A tryptophan on a β-strand offers its broad aromatic ring at one side of this binding site, while tyrosines on nearby helices line the other. The target is a PadR family transcriptional regulator from Candidatus Hadarchaeia, possibly just one domain of it, and the binder is a nanobody. However plausible they look, all structures and binding effects here are computed predictions, not measurements.

Target sequence: MINGNQKWRANLGREMRRGFLSVLLLWILKKRGEPMYGYEIIQTIAKTTQGQWVPKAGTIYPILRRLESKGFVKSEWSSKSAGPSRRYYRITPEGREAERRILLEWKRHMSGFRDFLHDLLEVD

Starting nanobody: QVQLVESGGGLVQAGGSLRLSCAASERTSSDYSMGWFRQAPGKEREFVAAIIWERGSTDYADSVKGRFTISRDNNKNTISLQMNSLKPEDTAVYYCAATEGPELLRPPSLYDHWGQGTQVTVSS

Modelled complex:
């Protein structure tokens, strides 16, 4: 039987991961400088985390959809080769500004939060 | 919660044909992909075919190109796999899989939802 503390901690981790992934996705798209399709984004996350964090498609695409609804990302279908059409995502000027502002907010408040997360991750 | 139910497996002689179907209990987004995977005893689960629901774009493993055809039925939330010119090496448990996002994904680890599997046995 999983107690409520373990269930609560799992829920918090998911919410934090979602927020972190939103900023990470904007950062990846900004650094790339050109449109990326979803699988490229997933592979970039896996490479960046040395395989320790390979998100499922069901985690990434809802976040991309949300970022697009906010105007931070744009997507379109495109065929860049003779292969099948793919949905490509790129960061918008609004997305670059959002990423910058979010990172500044994180920097301002992250020291205490970082210590909390460190302690939480060591308690399994 | 999406539930996937495969049907149509069975025993067939080499050179024969078989049609698999997979019904999805619901679709939470128009922006998703479905596919077929298979696993022979002692082997890793491998990609067979995938389809993007919205556009109907498909992808196939090299080992099945020209013999297998994946298709979808908009009215029934189902996909099918028509398997022709079957070989003994096609013997496996076939799994239906689904995930959000408009992408033809080959790695099984990226799919969020899985069916129970249906056995296909090809005798020589």
């Amino acid at each position: 039987m999983i107690n409520g503390n373990q269930k609560w901690r799992a829920n918090l981790g998911r919410e934090m991961r979602r927020g972190f992934l939103s900023v990470l996705l904007l950062w990846i798209l900004k650094k790339r400088g050109e449109p990326m399709y979803g699988y490229e984004i997933i592979q970039t996350i896996a490479k960046t985390t040395q395989g320790q964090w390979v998100p499922k498609a069901g985690t990434i695409y809802p976040i991309l959809r949300r970022l697009e609804s906010k105007g931070f990302v744009k997507s379109e279908w495109s065929s860049k080769s003779a292969g099948p059409s793919r949905r490509y995502y790129r960061i918008t000027p609004e997305g670059r500004e959002a990423e910058r502002r979010i990172l500044l907010e994180w920097k301002r408040h992250m020291s205490g939060f970082r210590d909390f997360l460190h302690d939480l991750l060591e308690v399994d | 919660q999406v539930q996937l139910v495969e049907s149509g497996g069975g025993l067939v002689q080499a050179g024969g044909s078989l049609r698999l179907s997979c019904a999805a209990s619901e679709r939470t987004s128009s922006d998703y992909s479905m596919g077929w995977f298979r696993q022979a005893p002692g082997k890793e689960r491998e990609f067979v075919a995938a389809i993007i629901w919205e556009r109907g774009s498909t992808d196939y493993a090299d080992s099945v190109k020209g013999r297998f055809t994946i298709s979808r039925d908009n009215n029934k939330n189902t996909i099918s796999l028509q398997m022709n010119s079957l070989k003994p090496e096609d013997t496996a448990v076939y799994y239906c899989a689904a995930t959000e996002g408009p992408e033809l994904l080959r790695p099984p680890s990226l799919y969020d939802h899985w069916g129970q599997g249906t056995q296909v046995t090809v005798s020589s």

Numbering runs sequentially along each chain, without an antibody scheme. At the start, CDR3 supplies most of the interface: binder Glu100 forms a salt bridge with target Arg65, Glu103 forms one with target Arg86, and Leu110 rests on target Tyr39 and Ile42. From CDR2, Ile52 and Arg55 lie against the target's tryptophan, Trp77. Every substitution is in the binder, and each variant is built on and compared with the best design so far.

How is predicted binding affected by E54M + T99D + L110F + D112E?

Result: Very negatively, so the starting design stays. No reliable pose emerges. Beforehand, Glu54 in CDR2 only grazes target Trp77 and Arg87, while CDR3's Thr99, Leu110 and Asp112 all hydrogen-bond to the target backbone at Ala57 or Gly58. Altering that cluster may upset its fit, but no single substitution can be blamed.

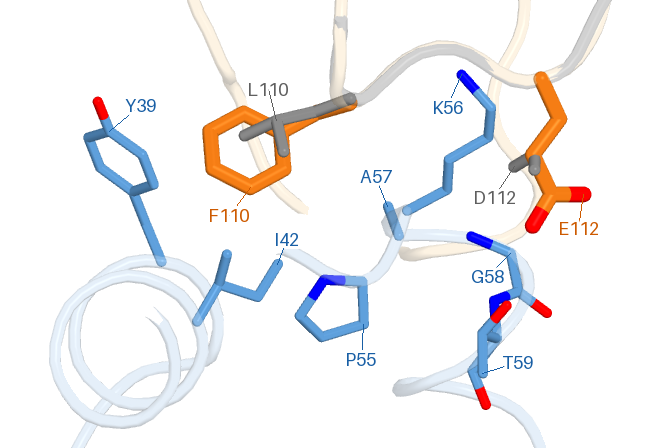
L110F + D112E laid onto the earlier pose near target Tyr39, Ile42 and Lys56, with old side chains gray, new ones orange and target residues blue. Each close-up shows one of several predicted models, with close polar atoms joined by dashes; the discussion ignores those that don't recur across predictions.

Should R106L + L110Q go into the affinity-maturation round?

Result: Yes; the pair is predicted to boost binding and is carried forward. In CDR3, Arg106 has no lasting contact, whereas Leu106 packs against target Tyr39. Gln110 keeps leucine's contacts with target Tyr39 and Ile42, adds Lys56, and hydrogen-bonds to the backbone of Pro55 and Ala57. An amide that can both pack and bond plausibly suits this partly polar patch. These gains seem to outweigh contacts lost by binder Thr99 and Leu105.

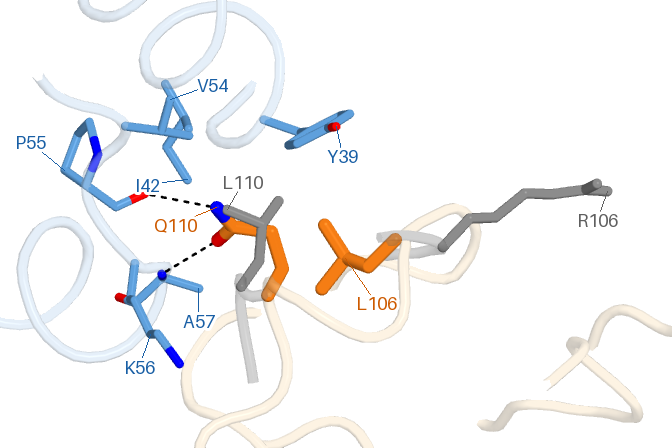
L110Q + R106L near target Tyr39, Ile42, Pro55 and Ala57.

Is D31T + L104T expected to bind less or more avidly than the best design so far?

Result: More avidly, and both are kept. Thr31 in CDR1 gives up aspartate's salt bridges to target Arg65 and Arg87. In CDR3, Thr104 trades leucine's packing on target Pro84 for hydrogen bonds from its backbone and side chain to the backbone of Ser85. A small hydroxyl-bearing residue may fit this loop better, though the credit cannot be divided.

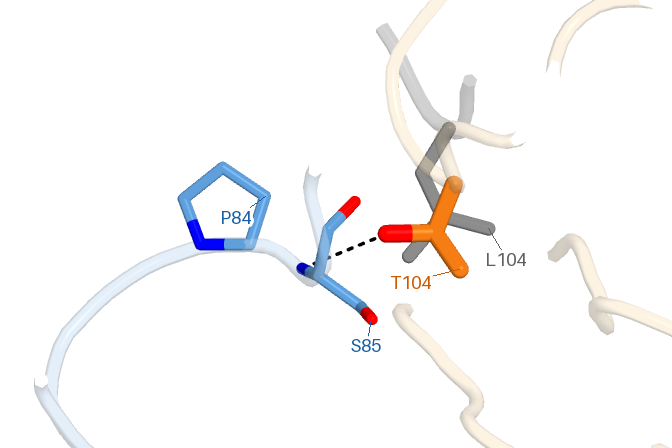
L104T beside target Pro84 and Ser85.

Does G101I + D112T leave predicted binding intact?

Result: No, it impairs binding severely and is discarded. The model finds no convincing pose. Binder Gly101 only brushes target Ala57 and Tyr61, and Asp112 bonds to the backbone of Gly58. Isoleucine could crowd or stiffen CDR3, and threonine might lose that bond.

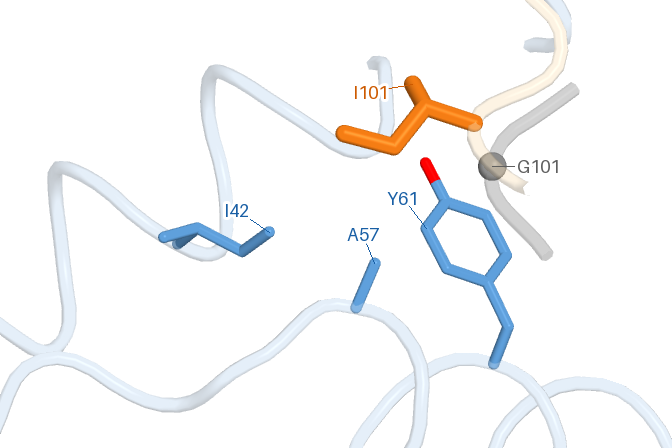
G101I near target Ile42, Ala57 and Tyr61.

Does S109Y + Q110Y tend to improve or spoil modelled binding?

Result: It tends to spoil it, so neither is kept. Binder Tyr109 retains serine's backbone bond to target Lys56. Tyr110 reaches target Tyr61 but loses glutamine's contacts with Ile42 and Lys56 and its bonds to Pro55 and Ala57. Binder Thr104 also releases target Ser85, suggesting that the added bulk shifts CDR3.

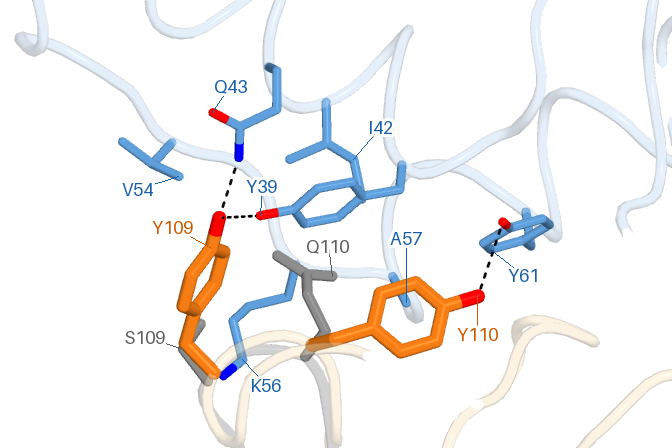
Q110Y + S109Y near target Tyr39, Lys56, Ala57 and Tyr61.

What does T28I + I52L + D59T + P102A do to predicted binding?

Result: It strengthens it, and all four are carried forward. Ile28 in CDR1 stays off the target, like the threonine before it. In CDR2, Leu52 and Thr59 keep their predecessors' packing on target Trp77 and Pro84, respectively. Ala102 in CDR3 still nestles against target Tyr61, Trp77 and Arg87, and gains a backbone hydrogen bond with Arg87. Unlike proline, alanine has a backbone NH to donate, which is an attractive explanation but not an isolated one.

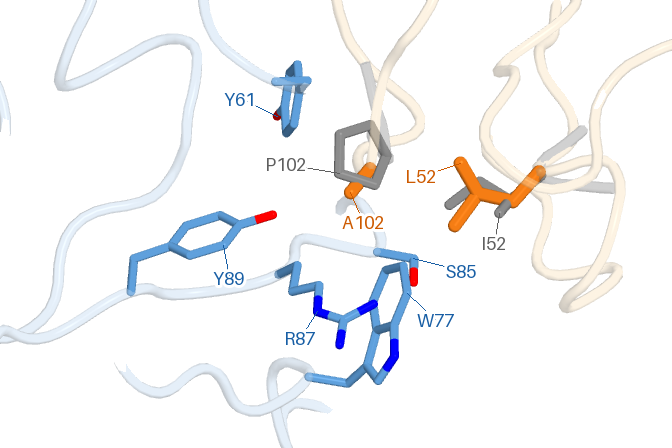
P102A + I52L near target Tyr61, Trp77 and Arg87.

Does R55K + S57D + T59D + L106V merit a place in affinity maturation?

Result: No; it is predicted to undermine binding badly. Binder Lys55, Asp59 and Val106 keep the old contacts with target Trp77, Pro84 and Tyr39, respectively. Asp57 retains serine's hydrogen bond to target Ser85 and adds packing there. Binder Glu103 slips off target Tyr61 and Gln110 off Lys56, but these changes hardly explain so large a drop.

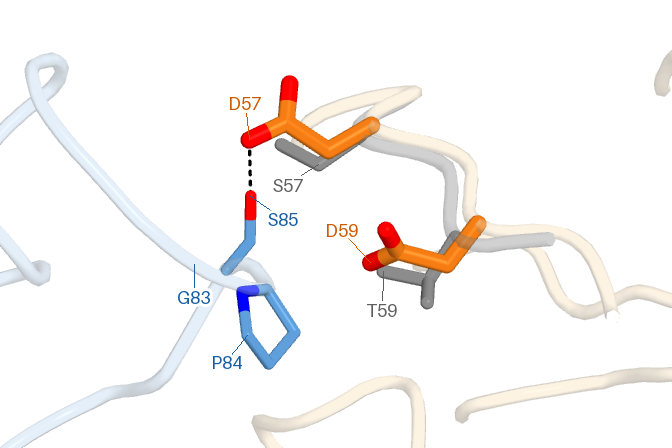
T59D + S57D beside target Gly83, Pro84 and Ser85.

Would L106V + D112G bind less or more avidly in the model?

Result: Far less avidly, and it is dropped. Binder Val106 still meets target Tyr39, while Gly112 loses aspartate's faint contact with target Lys56 and Gly58. A shorter side chain might cover the tyrosine less well, or glycine might loosen CDR3; the contacts settle neither idea.

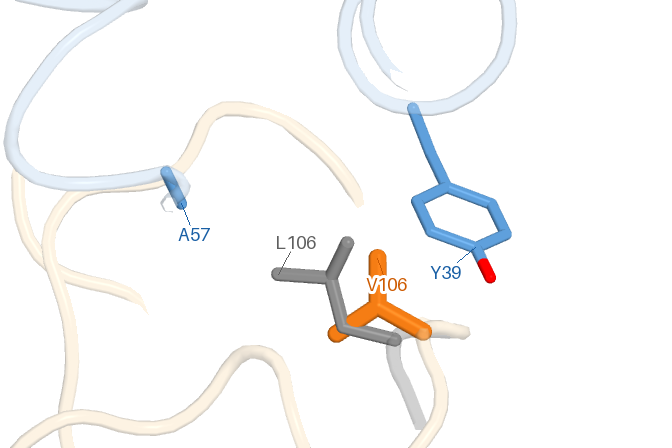
L106V near target Tyr39 and Ala57.

Is binding predicted to survive E100T + A102S intact?

Result: No, it is impaired, and the pair is set aside. Binder Thr100 packs on target Tyr61 and Pro62 but cannot replace glutamate's salt bridge to Arg65. Ser102 keeps alanine's contacts. The lost charge pair is a likely cost, although a hydroxyl among aromatic rings could also contribute.

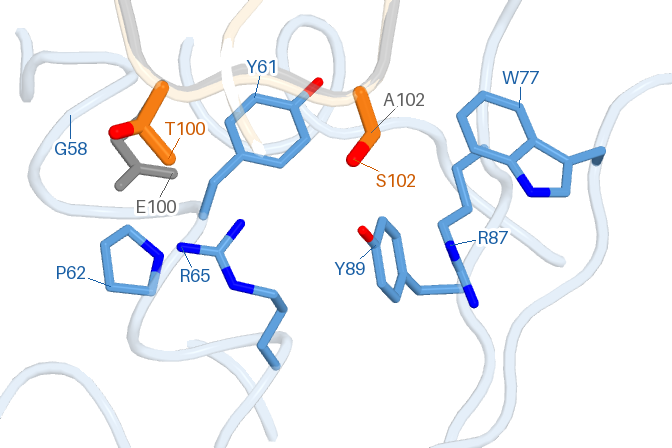
A102S + E100T near target Tyr61, Arg65, Trp77 and Arg87.

Is A102G + Q110L expected to improve or spoil binding?

Result: It is expected to spoil it greatly and is not kept. Binder Gly102 holds the backbone bond with target Arg87 but loses all packing on Tyr61, Trp77 and Arg87. Leu110 keeps a backbone link to target Ala57, yet forfeits glutamine's side-chain bonds and its contact with Lys56.

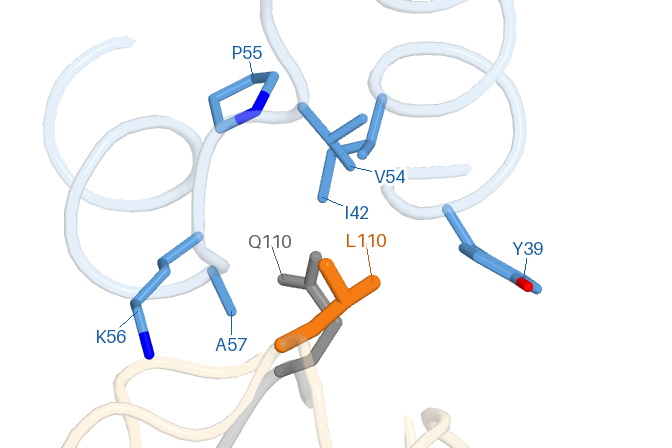
Q110L near target Tyr39, Ile42, Pro55 and Ala57.

How does modelled binding respond to T31D + Q110L?

Result: Negatively, so the best design so far stands. Thr31 by now packs on target Arg65, and Asp31 adds a salt bridge there, but Leu110 again lacks glutamine's side-chain bonds. The drop is milder than with A102G + Q110L, hinting that alanine's methyl group matters, though Asp31 could be compensating.

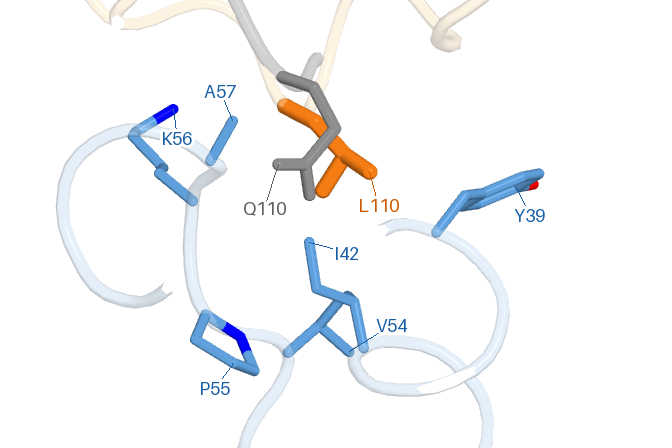
Q110L beside target Pro55, Lys56 and Ala57.

Should T59D + Q110E advance to affinity maturation?

Result: No; it is predicted to weaken binding. Binder Asp59 only skims target Pro84. Glu110 keeps target Tyr39 and a bond to Ala57 but loses Ile42, Lys56 and Pro55. Glutamate resembles glutamine in shape yet cannot donate a hydrogen bond to a backbone carbonyl, which may explain the loss. A new salt bridge from binder Asp112 to target Lys56 does not rescue it.

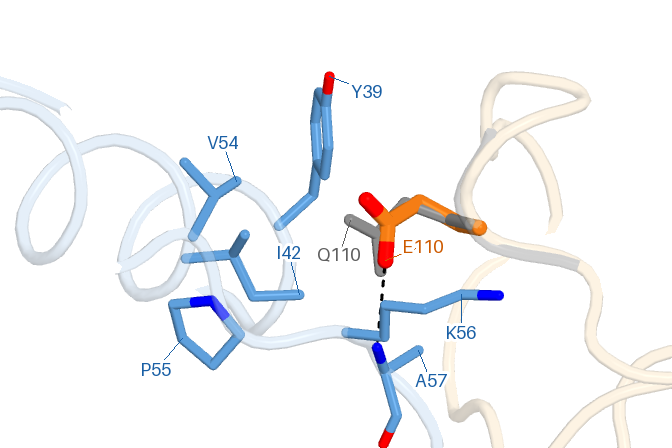
Q110E near target Tyr39, Ile42, Pro55 and Ala57.

Is R55L + T99N predicted to bind less or more avidly?

Result: Much less avidly, and it is discarded. Binder Leu55 still touches target Trp77, and Asn99, like threonine, makes only glancing contact with Ala57 and Gly58. The contacts reveal no clear cause, although arginine's flat, charged tip may suit the tryptophan ring better than leucine does.

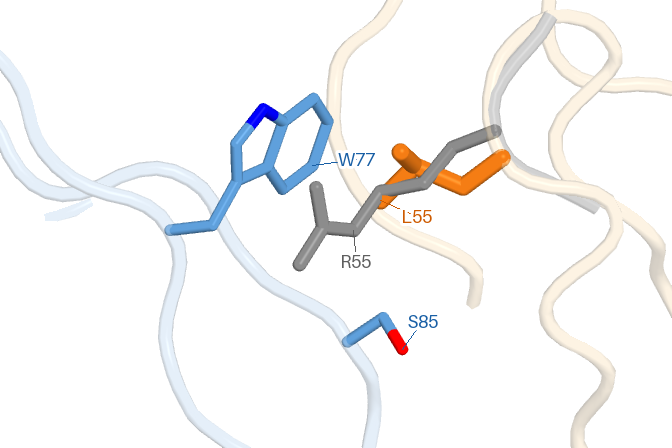
R55L near target Trp77 and Ser85.

Does R55A + T104H preserve computed binding?

Result: No, it impairs binding sharply, and neither is retained. Binder Ala55 still reaches target Trp77, with far less surface to offer. His104 packs on target Pro84 and Ser85 and keeps a side-chain bond to Ser85, but the backbone-to-backbone bond disappears. Either change could be costly.

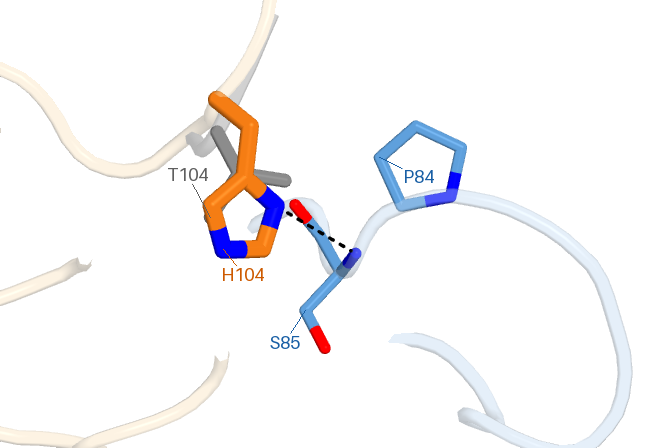
T104H beside target Pro84 and Ser85.

Does L52Y + T59S + Q110D + Y111E tend to help or spoil predicted binding?

Result: It spoils it badly and is dropped, with no trustworthy pose to inspect. The substitutions disturb binder Leu52 on target Trp77, Thr59 on Pro84 and Gln110 at Pro55 and Ala57. Binder Tyr111 has no steady target contact but might support CDR3. Their effects cannot be separated.

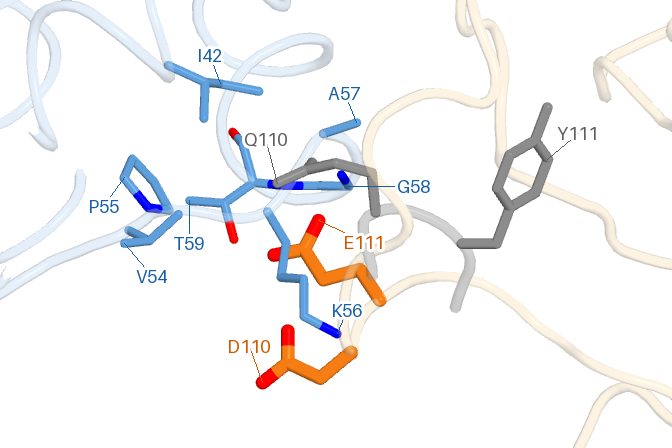
Q110D + Y111E laid onto the earlier pose near target Ile42, Pro55, Lys56 and Ala57.

How is predicted binding affected by R55P + T99N + A102I + D112E?

Result: Very negatively, so none is kept. The complex cannot be modelled with confidence. Isoleucine may overfill the space binder Ala102 occupies between target Tyr61 and Trp77, and proline may distort CDR2 where Arg55 meets Trp77. Binder Thr99 and Asp112 have only marginal contacts to lose.

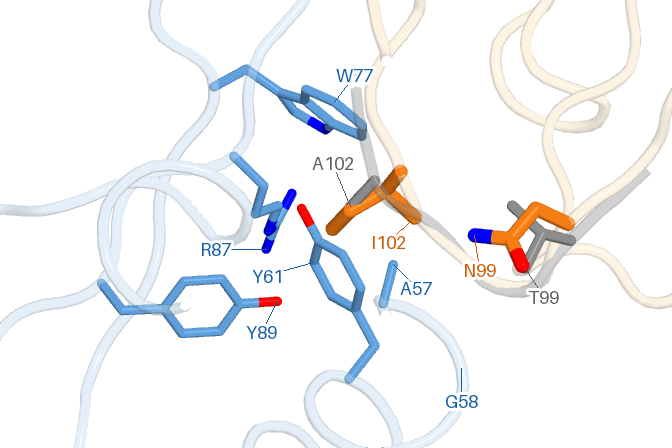
A102I + T99N near target Gly58, Tyr61, Trp77 and Arg87.

Should L52R + R55K + T59S + G101S go into affinity maturation?

Result: No; it is expected to undermine binding severely. Binder Arg52 stays on target Trp77, but Lys55 leaves it and Ser59 only grazes Pro84. Ser101 presses on target Tyr61 while neighbouring Ala102 loses its backbone bond to Arg87, suggesting that even a small side chain here may displace the loop.

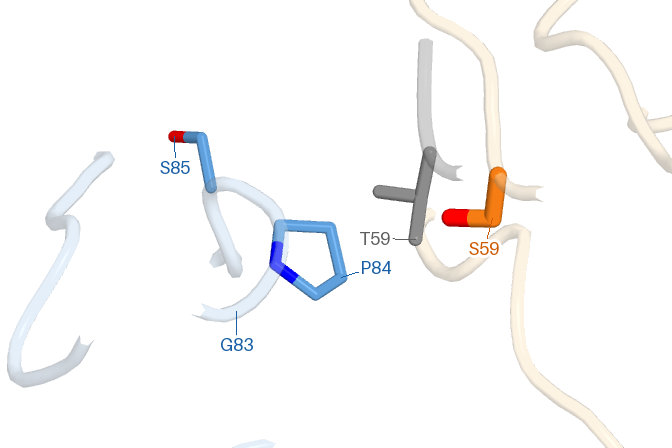
T59S beside target Gly83, Pro84 and Ser85.

The best design overall carries T28I + D31T + I52L + D59T + P102A + L104T + R106L + L110Q. It has a confidently modelled interface and is predicted to bind far better than the starting nanobody.

Final sequence: QVQLVESGGGLVQAGGSLRLSCAASERISSTYSMGWFRQAPGKEREFVAAILWERGSTTYADSVKGRFTISRDNNKNTISLQMNSLKPEDTAVYYCAATEGAETLLPPSQYDHWGQGTQVTVSS

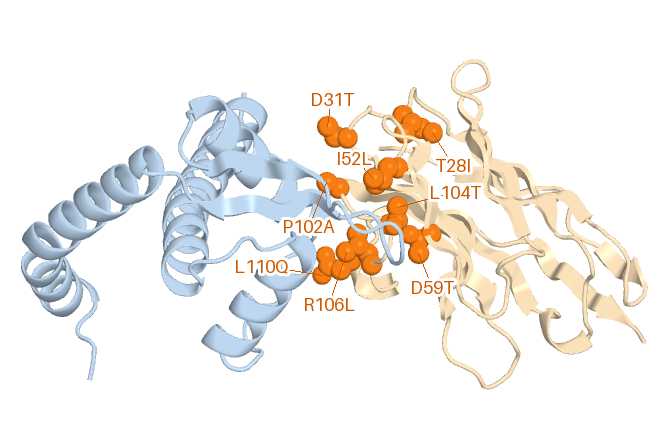
The whole final complex, with the target pale blue, the binder pale orange and side chains that differ from the start as orange spheres.

What does this target want? Since substitutions always come in groups, preferences at single positions are inferences. The predictions favor a CDR3 that combines snug packing with hydrogen bonds to exposed target backbone. That means a neutral amide, Gln110, at target Pro55 and Ala57; a small hydroxyl-bearing Thr104 at Ser85; and Ala102, with a methyl group against Tyr61 and Trp77 and a backbone free to bond with Arg87. Binder Leu106 and Pro107 cover target Tyr39, while acidic Glu100 and the never-varied Glu103 pair with target Arg65 and Arg86. In CDR2, the predictions favor Leu52 and Arg55 on target Trp77, with Thr59 on Pro84.

They argue against adding a side chain at binder position 101, shrinking or enlarging Ala102, putting an acidic, aromatic or purely hydrophobic residue at 110, and replacing Arg55. Binder Thr99 and Asp112 also deserve caution despite their faint contacts, since every variant that alters either is predicted to bind far worse.